A binder for this site on a bacterial PIN domain-containing protein faces a problem of mixed chemistry. It must cover aromatic and aliphatic side chains spread over several helices and loops, while accommodating charged and polar groups that need either water or a partner.

The target sequence is: MNILLDTHVFIWSTGNPQRLSQKVTDLLTDTSNTWMLSIASVWEMQIKLQLGKLNLNSKLPDLIENQQRVNNLQILPVELTHIYALNNLPSHHKDPFDRLLIVQAIVEQIQLASIDEIFDNYPIQRLW

The starting design, a minibinder of 82 residues, is: GDDDEEAEAEAERLRYEFAEKGLVLMAQMAEKGPELTKEDAKEAHREFVAFVDENGTNEELANALKNAAGSFFMMQYELNKQ

In silico complex, binder last:
């Protein structure tokens, strides 16, 4: 199955896998599953790196390329249908990165791996 | 400190505003479909830089956002061409 990772799950899966739930760990180690990461999440990480708010063990481009090779990570681009869906999204979140992730999960019909229970307020299936 | 708390609040507000602009620009690129070109990605980046320059009141954050965006419009282009 395709599994959309939020930013924390992606970072933990590459450096601190003990922070993942057993369910998410099992899903991500199953090679029949595909890891998906929004381009918005990659941009969010780069912004935080530039601001000194995030530390990674390797450069972000190298980390992404390695995960594409090792885990078949797929980067999900932004589409206008995602932007249009934002207009209909209830205002439980203010963060535009989180809001885009939610609408991408809805529009693309992908299950979202995240520890954050606030995502349960939307018509998506959260994996934890 | 007070300066750190105020700077963090401003950075968060600006990050959200500029993130939304960048995401809209990426989606507008995707709408062009087969006619999308590398020049479209460069124009989207120039439009994003102009937006940050017009609306950025924190020079360090504005520079970080512009530097962070440098490759993402091209990444969006390449993903759309796959």
């Amino acid at each position: 199955m395709n599994i959309l990772l939020d930013t924390h799950v992606f970072i933990w899966s590459t450096g601190n896998p003990q922070r993942l739930s057993q369910k998410v760990t099992d899903l991500l180690t199953d090679t029949s599953n595909t890891w998906m990461l929004s381009i918005a999440s990659v941009w969010e990480m780069q912004i935080k790196l530039q601001l000194g708010k995030l530390n990674l063990n390797s450069k972000l481009p190298d980390l992404i390329e390695n995960q594409q090779r090792v885990n078949n990570l797929q980067i999900l681009p932004v589409e206008l249908t995602h932007i249009y869906a934002l207009n209909n999204l209830p205002s439980h979140h203010k963060d535009p990165f989180d809001r885009l992730l939610i609408v991408q999960a809805i529009v693309e019909q992908i299950q979202l791996a995240s520890i954050d229970e606030i995502f349960d307020n939307y018509p998506i299936q959260r994996l934890w | 400190g007070d300066d750190d708390e105020e700077a963090e609040a401003e950075a968060e507000r600006l990050r959200y505003e500029f993130a939304e602009k960048g995401l809209v620009l990426m989606a507008q690129m995707a709408e062009k479909g087969p006619e999308l070109t590398k020049e479209d990605a460069k124009e989207a980046h120039r439009e994003f830089v102009a937006f940050v320059d017009e609306n950025g009141t924190n020079e360090e954050l504005a520079n970080a956002l512009k530097n962070a965006a440098g490759s993402f419009f091209m990444m969006q282009y390449e993903l759309n061409k796959q």

At the outset, the binder's first helix runs from the target loop containing Asp95, Pro96 and Phe97, past Trp43, to Leu80 and Ile83. Its third helix lies along the target's Ile39, Trp43, Ile47 and Leu51, and its second helix supplies Phe48, which also meets the target's Trp43. All structures and outcomes here are computed predictions, untested by experiment. Each round makes one or more swaps in the parent sequence, meaning the best design so far.

Would the A27S/A30G variant be a stronger or a weaker candidate for binding the target?

Result: Much weaker, the prediction suggests. In the binder's first helix, Ala27 rests against the target's Leu80 and Ile83, and Ala30 against the target's Glu79. The variant cannot be placed reliably on the target, so its contacts are unknown. Serine brings a hydroxyl to a nonpolar patch and glycine tends to loosen a helix, and either could be responsible. Both swaps are dropped.

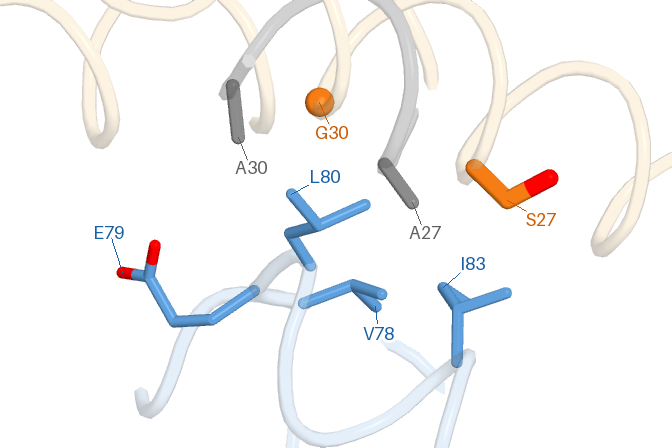
A27S/A30G is shown near the target's Glu79, Leu80 and Ile83, with old side chains in gray, new ones in orange and target residues in blue. The close-ups each come from a single predicted structure, whose polar contacts are dashed; the description keeps to bonds found in a majority of the models.

Is the Y16E variant predicted to strengthen or weaken binding to the target?

Result: Neither; predicted binding stays about the same. Tyr16, in the binder's first helix, lies against the target's Lys94, Asp95 and Pro96. Glutamate still reaches the lysine and proline, which suggests that the aromatic ring is dispensable. The parent sequence stays as it is.

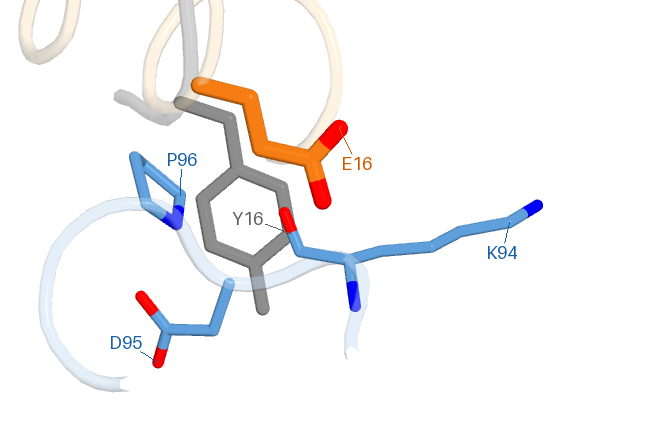
Y16E is shown beside the target's Lys94, Asp95 and Pro96.

What is the expected binding outcome of L65F?

Result: Probably improved binding. Leu65, in the binder's third helix, contacts the target's Ile47, whereas phenylalanine reaches both Ile47 and Trp43. The broader ring plausibly covers more of this hydrophobic surface and shields it from water. L65F enters the parent sequence.

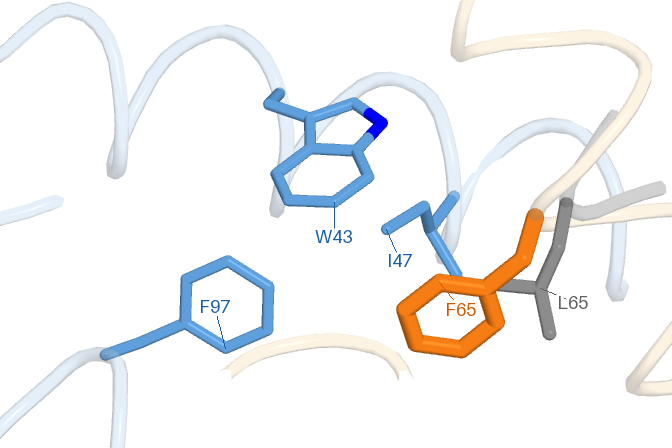
L65F is shown with the target's Trp43, Ile47 and Phe97.

Is predicted binding gained or reduced with F65L/M75A?

Result: Greatly reduced. In the binder's third helix, Leu65 gives up the target's Trp43, and Ala75 scarcely reaches the target's Ile39, which methionine covered. The binder's Leu79 picks up that isoleucine, but its first helix loses the Arg15 salt bridge to target Asp95 and contacts with target Pro96 and Ile83. The setback is larger than undoing the previous round would suggest, so shortening Met75 probably adds to it. The parent sequence keeps Phe65 and Met75.

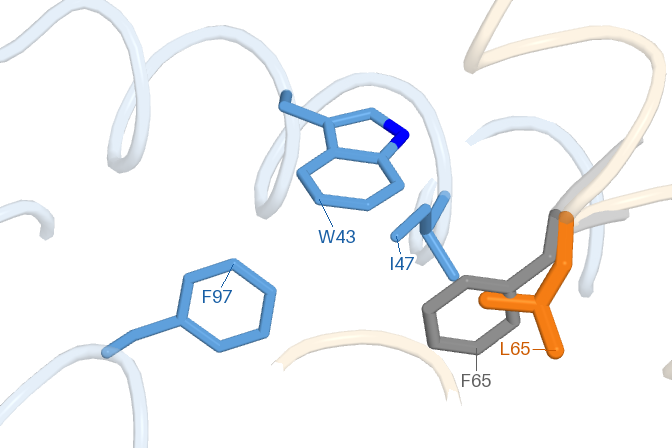
F65L is shown with the target's Trp43, Ile47 and Phe97.

Would the E60M variant be a stronger or a weaker candidate for binding the target?

Result: Neither; it seems equivalent in the prediction. Glu60, in the binder's third helix, touches the target's Leu51, and methionine does the same. A nonpolar partner for leucine might look attractive, but the carbon portion of glutamate may already serve that purpose. Glu60 stays in the parent sequence.

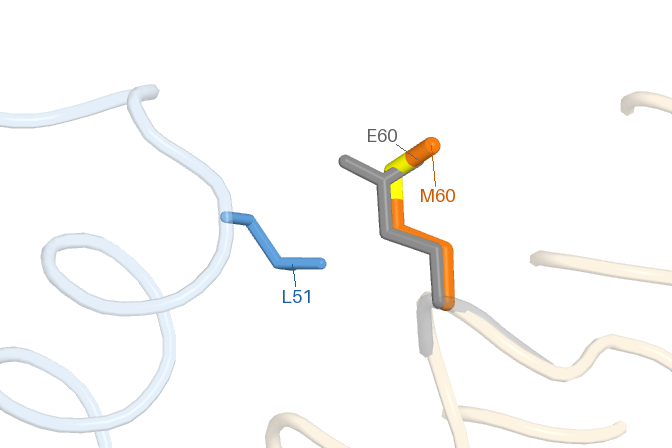
E60M is shown next to the target's Leu51.

Is the E60K variant predicted to strengthen or weaken binding?

Result: Neither; predicted binding holds roughly level. Lysine reverses the charge at binder position 60 and preserves the contact with the target's Leu51. Acidic, neutral and basic side chains fare alike, so charge appears to matter little here. The swap is not kept.

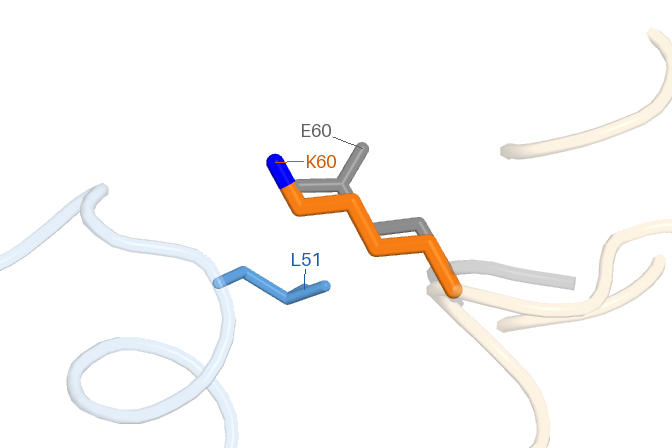
E60K is shown next to the target's Leu51.

What is the expected binding outcome of Y16R/L23F?

Result: Binding probably improves. Both swaps lie in the binder's first helix. Its Leu23 meets the target's Ala40, Trp43 and Leu100, and phenylalanine keeps these while extending to Pro96 and Phe97. At binder position 16, arginine retains the target's Pro96 but lets go of Lys94 and Asp95. Better filling of a hydrophobic hollow by the new ring is a reasonable explanation, though neither swap is tested alone. Both join the parent sequence.

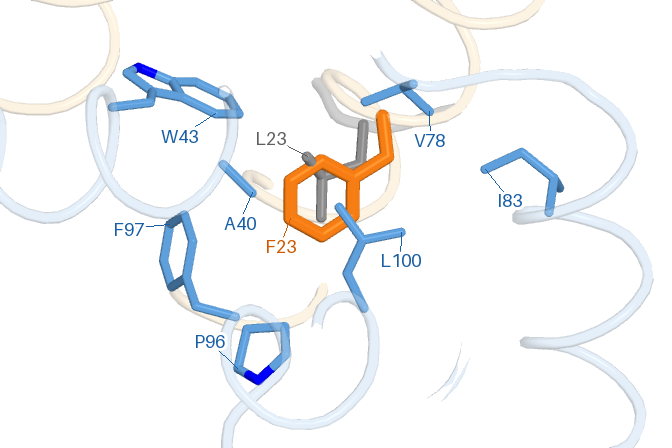
L23F is shown among the target's Ala40, Trp43, Pro96, Phe97 and Leu100.

Is computed binding gained or reduced with N80L?

Result: Neither; it is essentially unchanged. Asn80, near the end of the binder's third helix, only grazes the target's Pro77 and Glu79, while leucine settles against the proline. Meanwhile the target's Ile39 gains contact with the binder's Leu79 and loses it with the binder's Met26. The added contact may be too peripheral to matter, and the swap is left out.

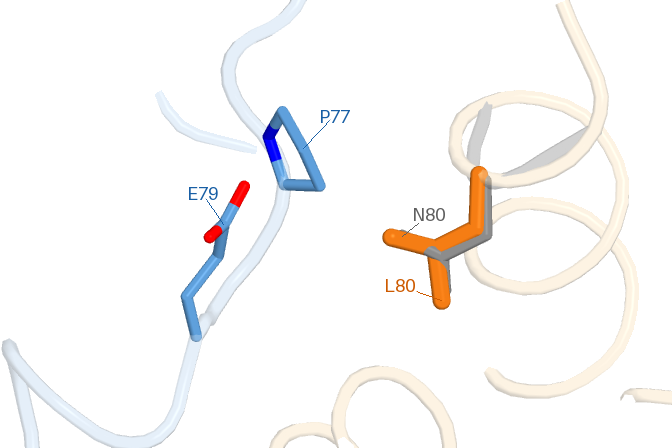
N80L is shown near the target's Pro77 and Glu79.

Would the R15N variant be a stronger or a weaker candidate for binding?

Result: Neither; as modelled, it seems equivalent. Arg15, in the binder's first helix, forms salt bridges with the target's Glu44 and Asp95 and leans on Pro96 and Phe97. Asparagine forms neither bridge and hardly reaches those rings, so the contacts alone do not explain the tie. One possibility is that the charge pairs only just repay the cost of displacing water. The parent sequence retains Arg15.

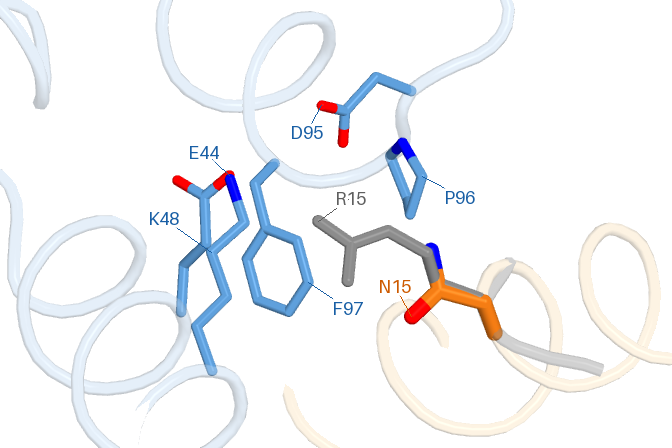
R15N is shown with the target's Glu44, Asp95, Pro96 and Phe97.

Is the F23V/A27W variant predicted to strengthen or weaken binding to the target?

Result: Predicted to weaken it severely. In the binder's first helix, Val23 makes only glancing contacts where phenylalanine filled the space between the target's Trp43, Phe97 and Leu100. The binder's Trp27 keeps target Ile83 but loses alanine's contacts with Glu79 and Leu80. The binder's Val24 and Phe65 also part from target Ile83 and Phe97, respectively. A cavity at one position and crowding at the other could both contribute. Neither swap is kept.

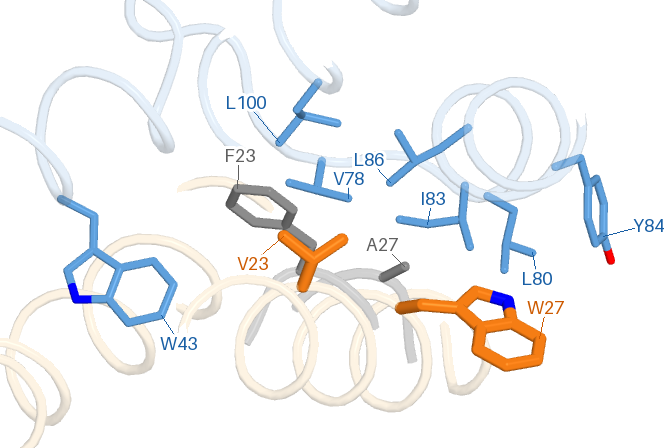
F23V/A27W is shown among the target's Trp43, Leu80, Ile83, Leu86 and Leu100.

What is the expected binding outcome of M26A?

Result: Probably improved binding. Met26, in the binder's first helix, touches the target's Ile39, Trp43 and Val78, and alanine keeps only Val78. In the binder's third helix, Phe72 leaves the target's Val42 and Gln46, but the binder's Ala64 and Asn67 now reach target Gln50, the asparagine through a hydrogen bond. Removing bulk may let the helices settle differently, so a side chain's own contacts can be a poor guide to its value. M26A is carried forward.

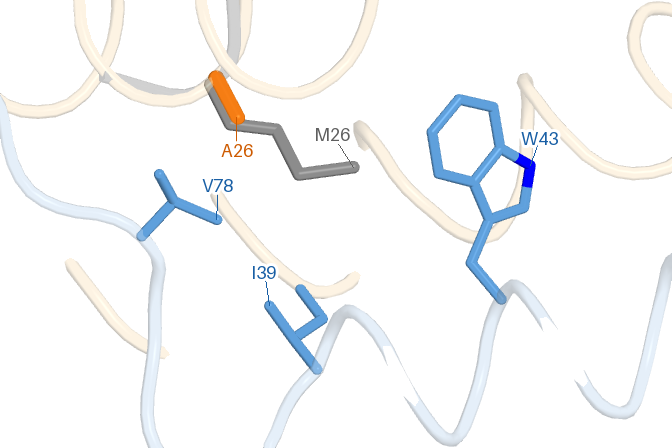
M26A is shown with the target's Ile39, Trp43 and Val78.

Is predicted binding gained or reduced with A19Y?

Result: Reduced. Ala19, in the binder's first helix, fits against the target's Pro96 and Phe97. Tyrosine keeps the proline but trades the phenylalanine for the target's Trp43 and Ile47. One turn away, the binder's Arg15 loses its salt bridges and its contact with target Pro96. Since R15N gives up those bridges without evident cost, crowding by the large ring is the likelier cause. The parent sequence keeps Ala19.

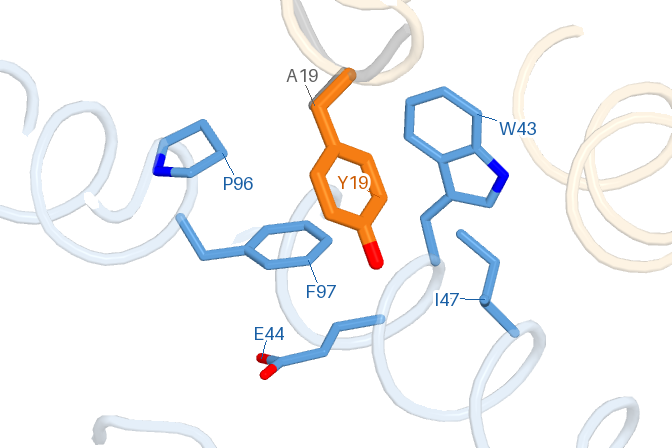
A19Y is shown among the target's Trp43, Glu44, Ile47, Pro96 and Phe97.

Would the F18M variant be a stronger or a weaker candidate for binding the target?

Result: Neither; the two seem equivalent by computation. At position 18 in the binder's first helix, either side chain merely brushes the target's Trp43, which may explain the indifference. The binder's Ala69 gains contact with that tryptophan, while its Ala64 and Asn67 lose target Gln50, so the hydrogen bond there does not look essential. The swap is set aside.

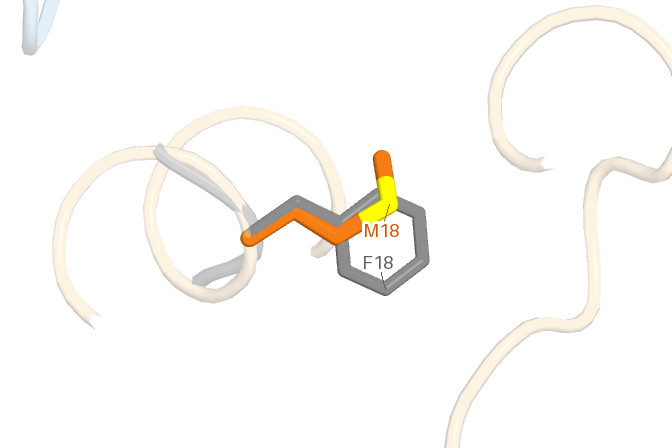
F18M is shown alone, with no target residue near enough to be drawn.

Is the A26F/F65M variant predicted to strengthen or weaken binding?

Result: Predicted to weaken it. The binder's Phe26 adds target Trp43 to its contact with Val78, while the binder's Met65 holds target Trp43 and Ile47 but loses Phe97. Much of the shift seen with M26A reverses: the binder's Phe72 returns to target Val42 and Gln46, and the hydrogen bond to target Gln50 disappears. Renewed bulk at position 26, loss of the ring at 65, or both may be responsible. The parent sequence is unchanged.

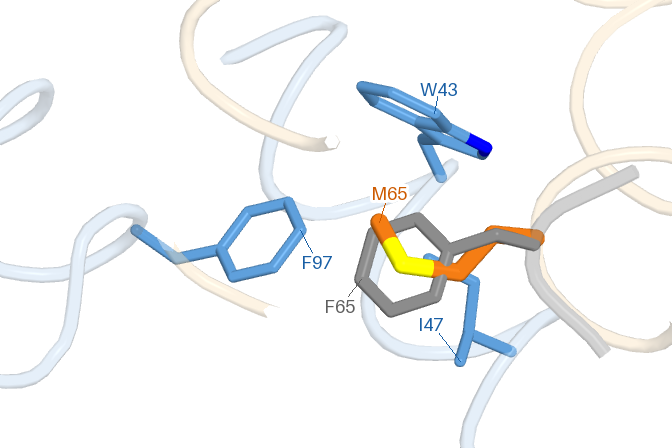
F65M is shown with the target's Trp43, Ile47 and Phe97.

What is the expected binding outcome of R15Y?

Result: Probably unchanged binding. Tyrosine at binder position 15 preserves contact with the target's Pro96 and Phe97 but cannot form arginine's salt bridges. Elsewhere, the backbone of the binder's Ala68 gains a hydrogen bond to target Trp43, and the binder's Leu79 reaches target Ile39. Together with R15N, this suggests that positive charge is optional here. Arginine remains.

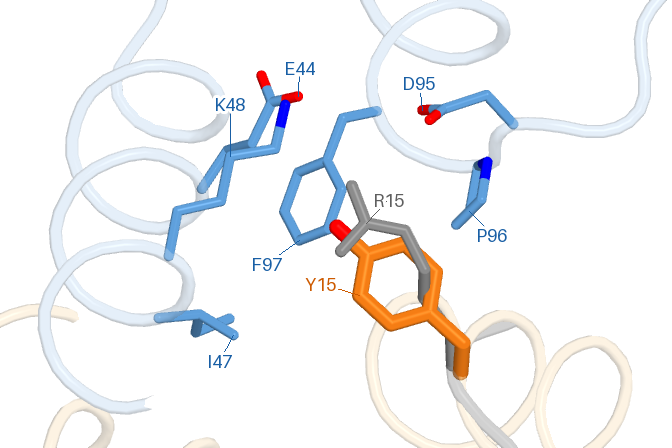
R15Y is shown near the target's Glu44, Asp95, Pro96 and Phe97.

Is modelled binding gained or reduced with S71D?

Result: Neither; it stays about the same. Ser71, in the binder's third helix, forms a hydrogen bond with the target's Gln46, which aspartate only skims. The binder's Ala64 also loses target Gln50. Water may readily replace such a hydrogen bond, leaving little net cost. The parent sequence keeps serine.

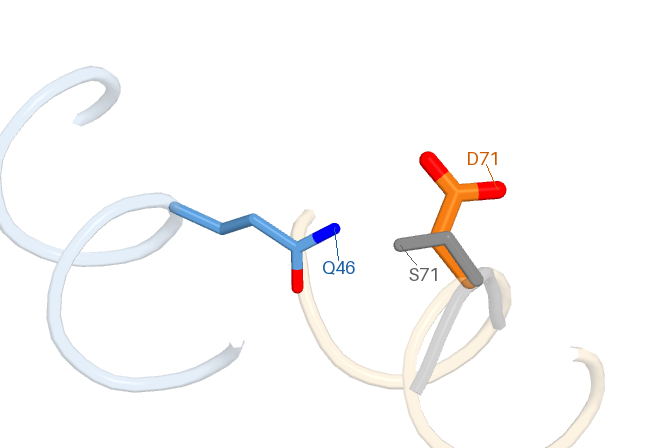
S71D is shown beside the target's Gln46.

Would the A68W variant be a stronger or a weaker candidate for binding the target?

Result: Neither; it is predicted to be about equivalent. Ala68, in the binder's third helix, sits against the target's Gln46 and Ile47. Tryptophan loses the isoleucine, stays against the glutamine, and forms hydrogen bonds to the target's Gln46 backbone and Gln50. The binder's Arg15 also comes close to the like-charged target Lys48. These gains and losses may cancel, and the swap is not adopted.

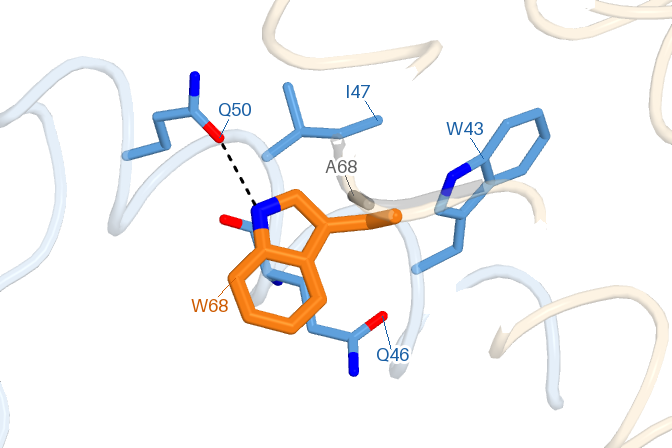
A68W is shown with the target's Trp43, Gln46, Ile47 and Gln50.

The best design in the series carries Y16R/L23F/M26A/L65F. It ranks far above the start in predicted binding, and its interface is modelled with confidence.

Its sequence is: GDDDEEAEAEAERLRREFAEKGFVLAAQMAEKGPELTKEDAKEAHREFVAFVDENGTNEELANAFKNAAGSFFMMQYELNKQ

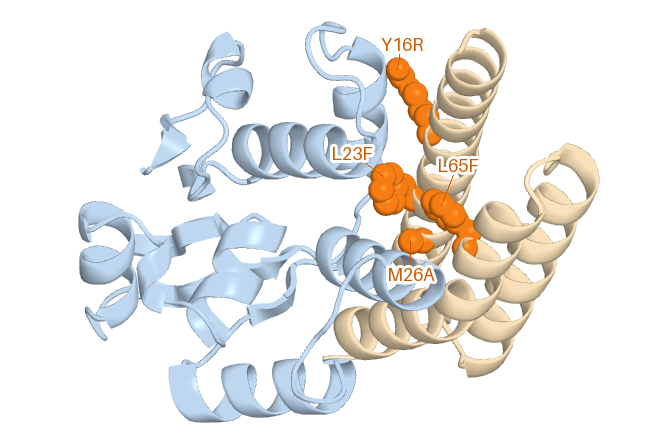
The whole final complex is shown with the target in pale blue, the binder in pale orange and the side chains that differ from the start as orange spheres.

For this target, the predictions favor a binder that covers the hydrophobic surface around the target's Trp43 and Phe97 with aromatic rings. Phenylalanine at binder position 65 does better than leucine as a single swap, and phenylalanine at 23 is supported by paired swaps that introduce or remove it. The binder's Met75 appears to supply useful nonpolar reach toward target Ile39. Its Phe48 and Phe72 also meet target Trp43, and its Gln76 forms a hydrogen bond with the backbone of target Val78, although no round tests these residues.

Around the rings, the predictions favor small side chains on the binder's first helix. Alanine does better than tyrosine at 19 and better than methionine at 26. It is also the safer choice at 27 and 30, where the evidence comes only from paired swaps. Binder positions 15, 16, 18, 60, 68, 71 and 80 tolerate the alternatives tried, and individual salt bridges and hydrogen bonds there seem to count for little. The changes to avoid, by these predictions, are shrinking the hydrophobic side chains at binder positions 23, 65 and 75, and adding bulk at 19, 26 or 27, where the first helix lies close to the target.